The target is a DUF4376 domain-containing protein from Pseudomonas, and the sequence used here may cover just one domain of it. Its site is a mostly helical surface, and the binder is an 84-residue minibinder that lies against it. All structures and binding outcomes here come from computer prediction, and none has been measured in the lab.

Target sequence: MMKTYARIEDVVVVELFETDGDISEMFHPDLVWVVVPDGADVACGWTYAAGKFSAPVVPAPTAEEMKAKIAERRWQQVQAGTNADGVHLDTSDTSQVKITGAALEATLDSTYSCDWKAADGSWVTLSATQILAIARAMRAYIQACYDREKALAEEVDAGTFTEAMLDEGWPT

Starting binder: MSDDDEQEEEIEALIRDALAKFAERLNGATPEEKEAIIERLEEFLQFVVEDVGMSKKRLRKLLYQFFEEEEREILLKELDKIPQ

Folding the sequences together gives this model.
């Protein structure tokens, strides 16, 4: 019957080996092998002491690590897009520059219009009023994403942040 | 330089291009045309501060760069009315 053995160095599991043979005959006698109970979740990096396998202690994330996760999640939300005034907005960095440029032109010239390629590949003609409304909606959406990031960063500083919060409270 | 810094520079370049166009239009304008151009420029200032998010300090520097004293003082007064 196959058994799993753990090789121990300085109380750390450094190798797992399965055999139906006599492990004492397979390896140098200075190596320490301990049988792993059937069905036990033992992996390299676990400890073995006092006849007992223990999972490694995983350090809690630092505040900086948690804030980096929050910033990445906010970035993903900003890139996800939003709907405004009947148009699905690609809110990527490139689209932000393009709509800002069109909006600036709309302030220069109230008769300005442009053809805009929507996310589904269709074309929509936008008036100056529509361009400004879309630019404002995009900015509000992006600001709401950053407002959520700030709120989560405050939870980190207060010691009340949980990873589940990364999936909650984002604007749509 | 980060991607966010590049985006900010691109947007500021667009703002500078628009300001240059406003200044050029003012140079060739009748008094009635100047009044209309200034009204559009006031809407521009509001958009830049409230929607683009440029600081009023930075925008003041741009107004000194692009406009002569008469128009600049009107625009600075309007900029002061916009919340930051």

The site takes in one stretch of the target from Asp93 to Ser110 and another from Leu132 to Tyr146, which the binder meets mainly with its first two helices. Below, residues numbered 93 or higher are the target's, and the rest are the binder's. Each variant is built on the running best and compared with it.

We begin with Ala18Ser and Phe44Ile. Ala18, in the first helix, grazes the target's Leu108, while Phe44, in the second, rests on Leu104 and Thr107. Binding-wise, this variant is predicted to be severely impaired, and the starting design stays. No reliable bound pose emerges. A hydroxyl beside a leucine and the loss of a broad aromatic ring could each spoil the hydrophobic packing, but their effects can't be separated.

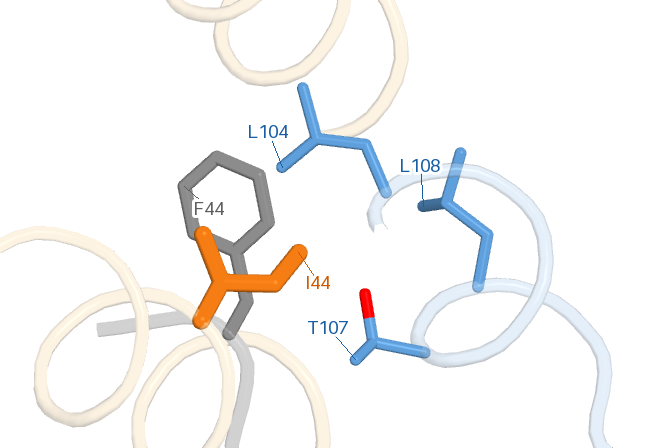
Phe44Ile near the target's Leu104, Thr107 and Leu108, with the old side chain in gray, the new one in orange and target residues in blue. In every panel, a dashed line is a polar contact in that particular model; only those that persist from model to model count as bonds in the text.

Next come Glu10Gln and Lys81Pro. Glu10, in the first helix, brushes the target's Val97, and Lys81 sits in a loop with no lasting target contact. When introduced into this binder, the pair improves predicted binding, and both changes are carried forward. Gln10 still only brushes Val97, and Pro81 makes no steady contact, so the contacts don't explain the gain.

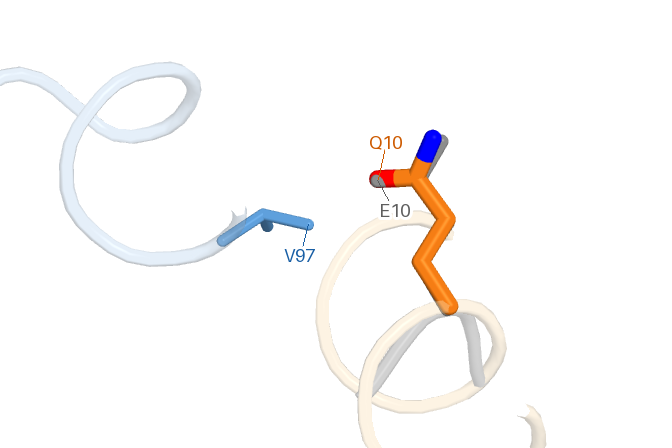
Glu10Gln beside the target's Val97.

Arg25Trp and Arg40His replace an arginine in each interface helix. Arg25 leans on the target's Leu108 and hydrogen-bonds to its backbone. Arg40 bonds to the backbone of Ala106 and Thr107 and lies against Thr107 and Ser110. Once these changes are made, the modelled interaction is badly undermined, and both are dropped. The binder has no convincing placement. The arginines probably cap exposed carbonyls where the target's helix ends, a job that rings with less reach and fewer hydrogen-bond donors would do poorly.

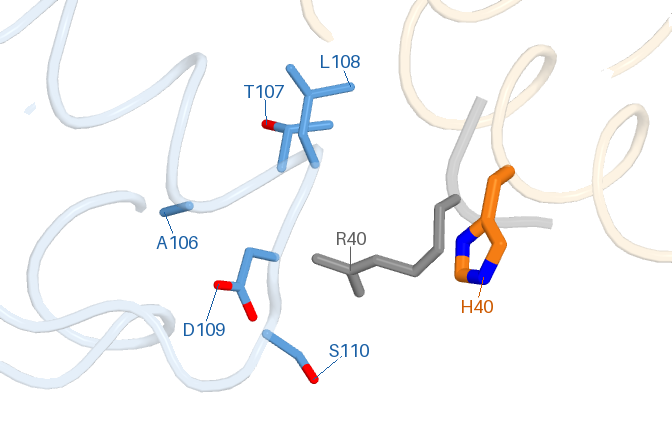
Arg40His with the target's Ala106, Thr107, Leu108, Asp109 and Ser110.

Asp51Gln changes a second-helix residue that packs against the target's Arg136, forms a salt bridge with it, and makes a backbone hydrogen bond to Arg139. Judged against the running best, this variant's predicted hold is looser, so Asp51 stays. Glutamine keeps the packing and the backbone bond, and Phe47 picks up a contact with Thr107, but the salt bridge is gone. Losing that charge pairing plausibly explains the cost in this particular design.

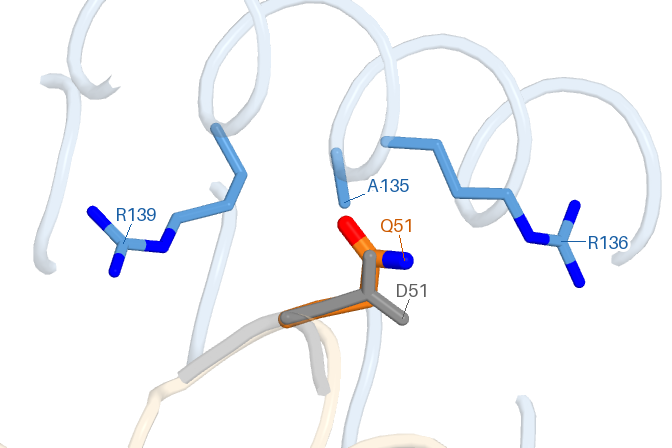
Asp51Gln near the target's Ala135, Arg136 and Arg139.

Ile15Val and Phe47Leu both shrink hydrophobic side chains. Ile15, in the first helix, sits against the target's Leu104, and Phe47, in the second, nestles among Ala103, Leu104, Leu132 and Ala135. From what the model says, the pair likely diminishes binding, and it is set aside. Val15 hardly reaches Leu104, and Leu47 gives up Ala135 while touching Thr107. Elsewhere, Val52 gains packing on Thr100, and Gln7 loses its hydrogen bond to the backbone of Asp93. The smaller side chains seem to fill this surface less well, though either could be responsible.

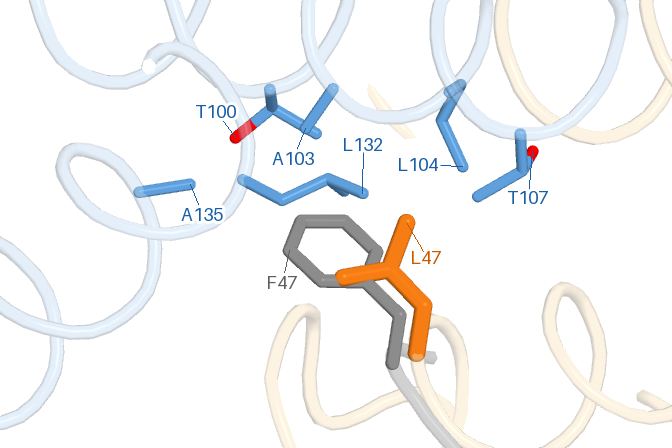
Phe47Leu among the target's Ala103, Leu104, Thr107, Leu132 and Ala135.

Another variant combines Leu14Ile, Ile15Gly and Asp51Trp. Leu14 lightly touches the target's Val97, Gly101 and Leu104, Ile15 packs against Leu104, and Asp51 pairs with Arg136. In binding terms, the variant is predicted to be greatly impaired, and none of it is kept. The model can't settle on a pose. Glycine removes a packing side chain and tends to weaken helices, while tryptophan puts bulk where a salt bridge was, so there are several possible causes.

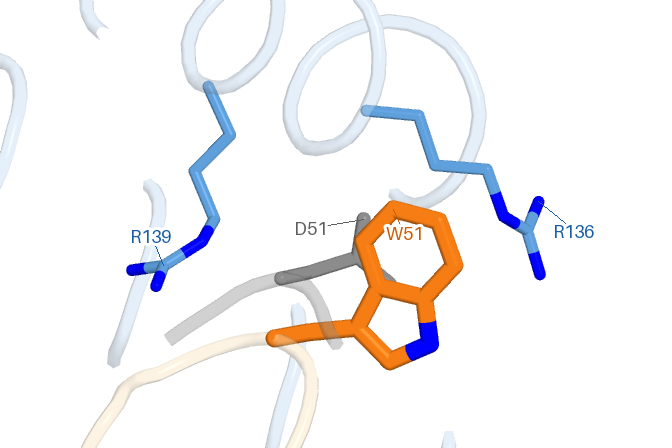
Asp51Trp beside the target's Arg136 and Arg139.

Arg25Leu is paired with Phe47Leu. Arg25 bonds to the backbone of the target's Leu108, and Phe47 covers the patch around Leu104 and Leu132. Introduced together, they sharply impair predicted binding and are discarded. No dependable pose remains. Leu47 allowed one when paired with Val15, which casts suspicion on Leu25, whose side chain can't hydrogen-bond. Still, the two losses may simply add up.

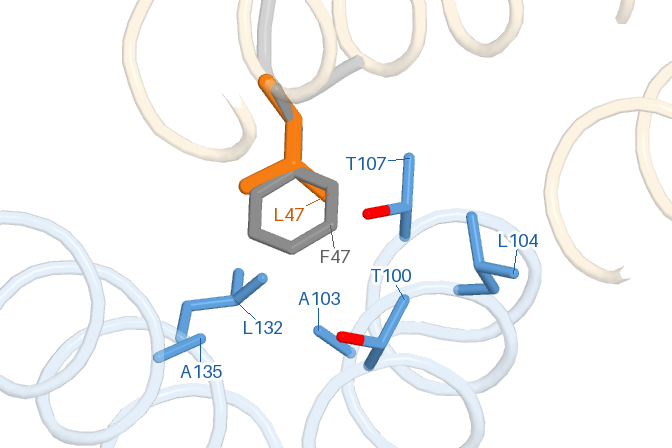
Phe47Leu with the target's Ala103, Leu104, Leu132 and Ala135.

Phe22Asp, Arg25Ser and Arg40Phe all fall near one end of the site. Phe22 and Arg25 lie against the target's Leu108, and both arginines bond to the target's backbone. With these changes made, the computed interaction is deeply undermined, and the running best stands. The binder's position is again uncertain. A carboxylate is a poor partner for leucine, serine is probably too short to stand in for arginine, and phenylalanine has no side-chain donor. Any of these could contribute.

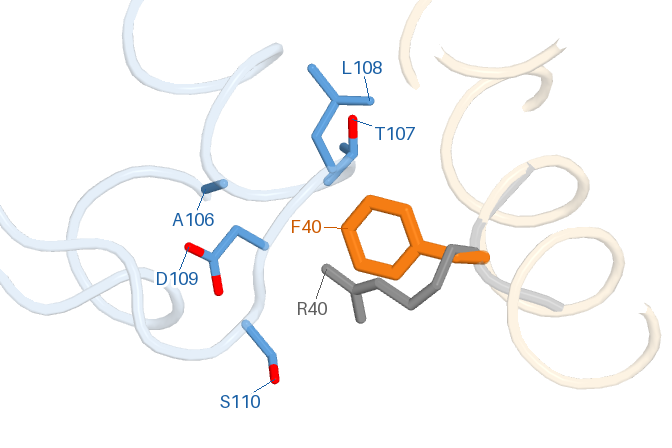
Arg40Phe near the target's Ala106, Thr107 and Ser110, with the variant laid onto the earlier design's pose.

Asp3Phe alters the binder's N-terminal loop, where Asp3 has no consistent contact with the target. Compared with the running best, the variant's modelled hold is firmer, and Phe3 is carried forward. The new ring packs against the target's Arg139. Aromatic rings sit well against arginine's flat, charged tip and its hydrocarbon stem, so this probably gives the loop a foothold.

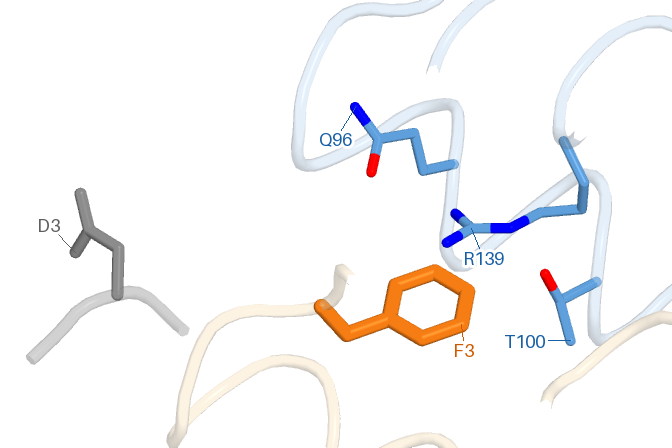
Asp3Phe near the target's Gln96, Thr100 and Arg139, with the old binder laid onto the new pose.

Phe3Gln and Phe47Leu then replace the ring on the target's Arg139 and the ring that spans Ala103, Leu104, Thr107, Leu132 and Ala135. According to the model, this likely diminishes binding a great deal, so both phenylalanines stay. No trustworthy pose is found. Earlier designs bound in the model without Phe3, so its loss alone seems an unlikely explanation, and reduced packing at position 47 may share the blame.

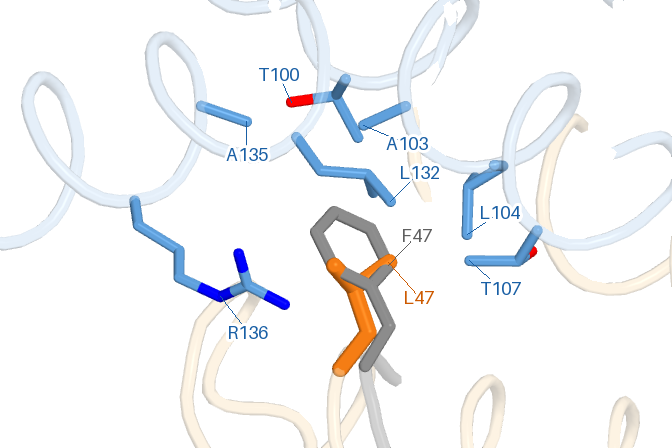
Phe47Leu amid the target's Ala103, Leu104, Thr107, Leu132 and Ala135.

Ser2Asn and Glu43Ile come next. Ser2, in the N-terminal loop, just reaches the target's Arg139 and Tyr146, while Glu43, in the second helix, has no regular partner on the target. Binding-wise, the variant is predicted to be improved, and it becomes the running best. Asn2 hydrogen-bonds to Gln143 and rests on Tyr146, and Ile43 grazes Thr107 and Leu132. A longer polar side chain in the loop and a nonpolar one beside the hydrophobic patch both make chemical sense, but neither can claim the credit alone.

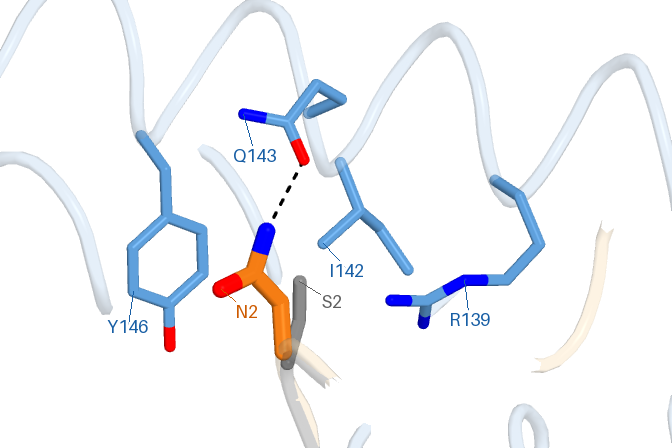
Ser2Asn with the target's Arg139, Ile142, Gln143 and Tyr146.

Ile15Arg and Phe47Arg change residues that both touch the target's Leu104, with Phe47 also meeting Thr100, Ala103, Leu132 and Ala135. Placed in this binder, they heavily impair predicted binding and are not adopted. The model offers no credible pose. Burying charges against a largely nonpolar surface is probably too costly.

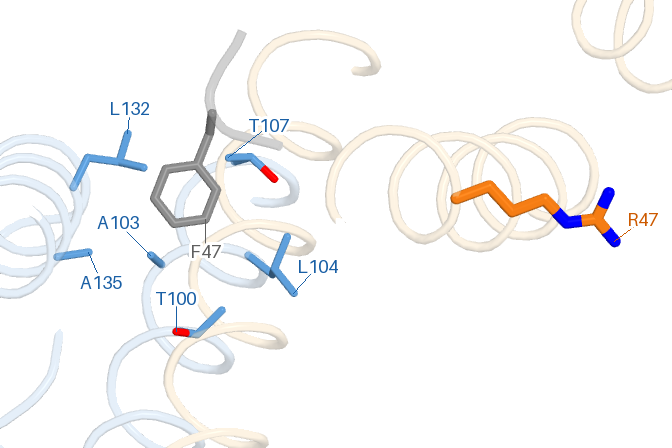
Phe47Arg near the target's Ala103, Leu104, Leu132 and Ala135, with the variant laid onto the earlier design's pose.

Phe47Arg is also tried alone, replacing the same ring between the target's Leu104 and Leu132 while Ile15 stays. Once it is made, the predicted interaction is severely undermined, and Phe47 is retained. This change is enough by itself to leave the binder without a reliable pose. Taken with the leucine variants, it suggests that the position needs both size and hydrophobicity.

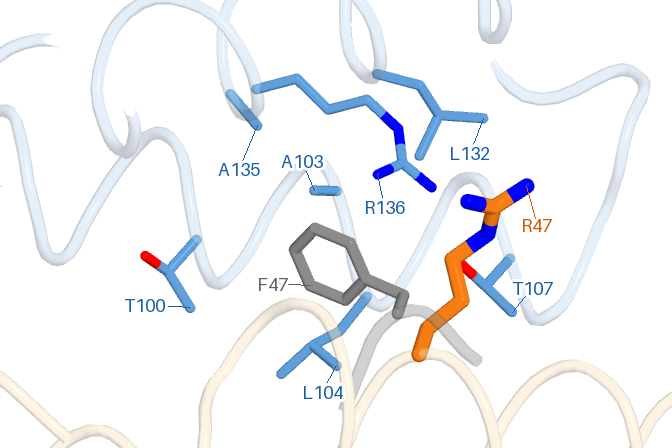
Phe47Arg with the target's Thr100, Ala103, Leu104, Leu132 and Ala135.

Met1Ser and Ala23Arg are combined with Asp51Gln. Neither Met1, at the chain's tip, nor Ala23, in the first helix, keeps up a contact with the target, while Asp51 still packs and pairs with Arg136. Set against the running best, this variant's predicted hold is firmer, and all three changes are carried forward. Ser1 and Arg23 make no steady contacts, and Gln51 lies against Arg136 without the salt bridge. The contacts don't account for the gain. Asp51Gln alone hurt an earlier design, so its companions may offset the cost, or the bridge may matter less by now.

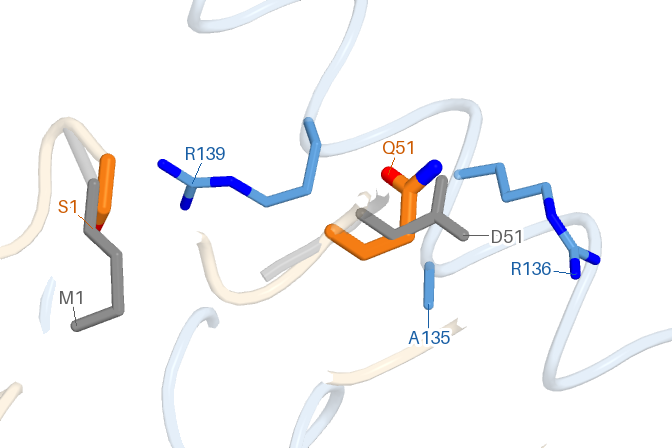
Asp51Gln and Met1Ser, shown with the target's Ala135, Arg136 and Arg139.

Ala13Pro and Glu69Gly fall in the first and fourth helices, and neither original residue has a stable target contact. From what the model says, the pair likely has little effect on binding, and the running best is unchanged. The new residues also lack steady contacts, yet Asn2 lets go of Gln143 and Tyr146, and Phe3 of Arg139. Proline may disturb the first helix and shift the loop before it. The similar outcome suggests those loop contacts are dispensable here.

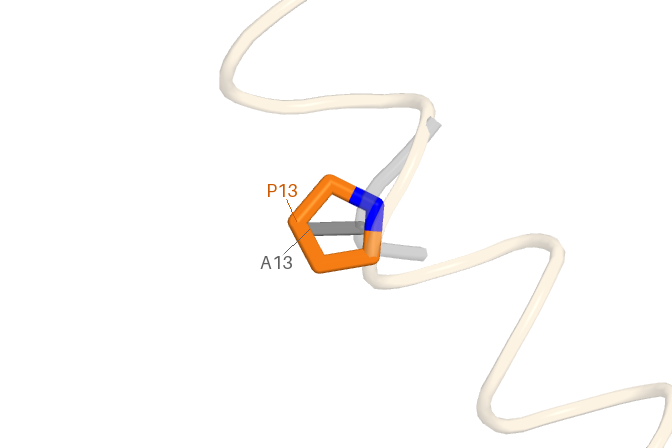
Ala13Pro, with no target residue close enough to be drawn.

The best design overall carries Met1Ser, Ser2Asn, Asp3Phe, Glu10Gln, Ala23Arg, Glu43Ile, Asp51Gln and Lys81Pro. It is predicted to bind far better than the starting design, with a confidently modelled interface.

Final binder: SNFDDEQEEQIEALIRDALAKFRERLNGATPEEKEAIIERLEIFLQFVVEQVGMSKKRLRKLLYQFFEEEEREILLKELDPIPQ

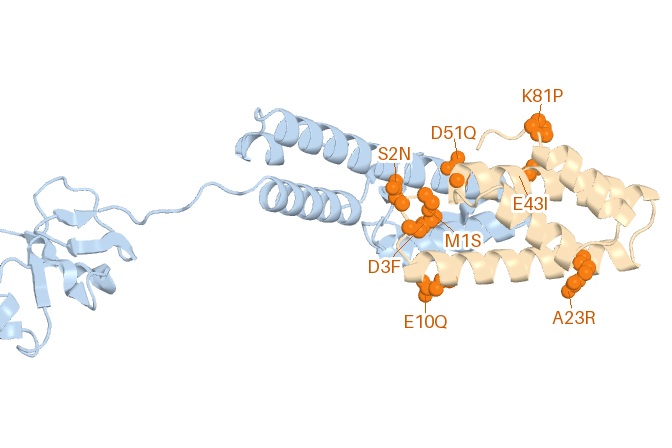
The whole final complex, with the target in pale blue, the binder in pale orange and the side chains that differ from the start as orange spheres.

The predictions favor, above all, a large hydrophobic side chain at binder position 47, where phenylalanine spans the target's Thr100, Ala103, Leu104, Thr107, Leu132 and Ala135. Around it they favor nonpolar packing, with Ile15 and Phe44 on Leu104, Ile43 on Thr107, and Ala18 and Phe22 on Leu108. Long hydrogen-bond donors, Arg25 and Arg40, suit the target's backbone from Ala106 to Leu108. These supporting positions were only changed in combination, so their individual importance is less certain. Gln7's bonds to Asp93 and Gln96 and Lys21's salt bridge with Glu105 persist in the final design but were never tested directly.

At the edge, the predictions favor an aromatic ring at position 3 against Arg139, and perhaps asparagine at position 2 near Gln143. Position 51, facing Arg136, takes aspartate or glutamine depending on the rest of the design. They disfavor charged or smaller side chains on the hydrophobic patch, and replacements for Arg25 and Arg40 that can't reach and bond to the target's backbone.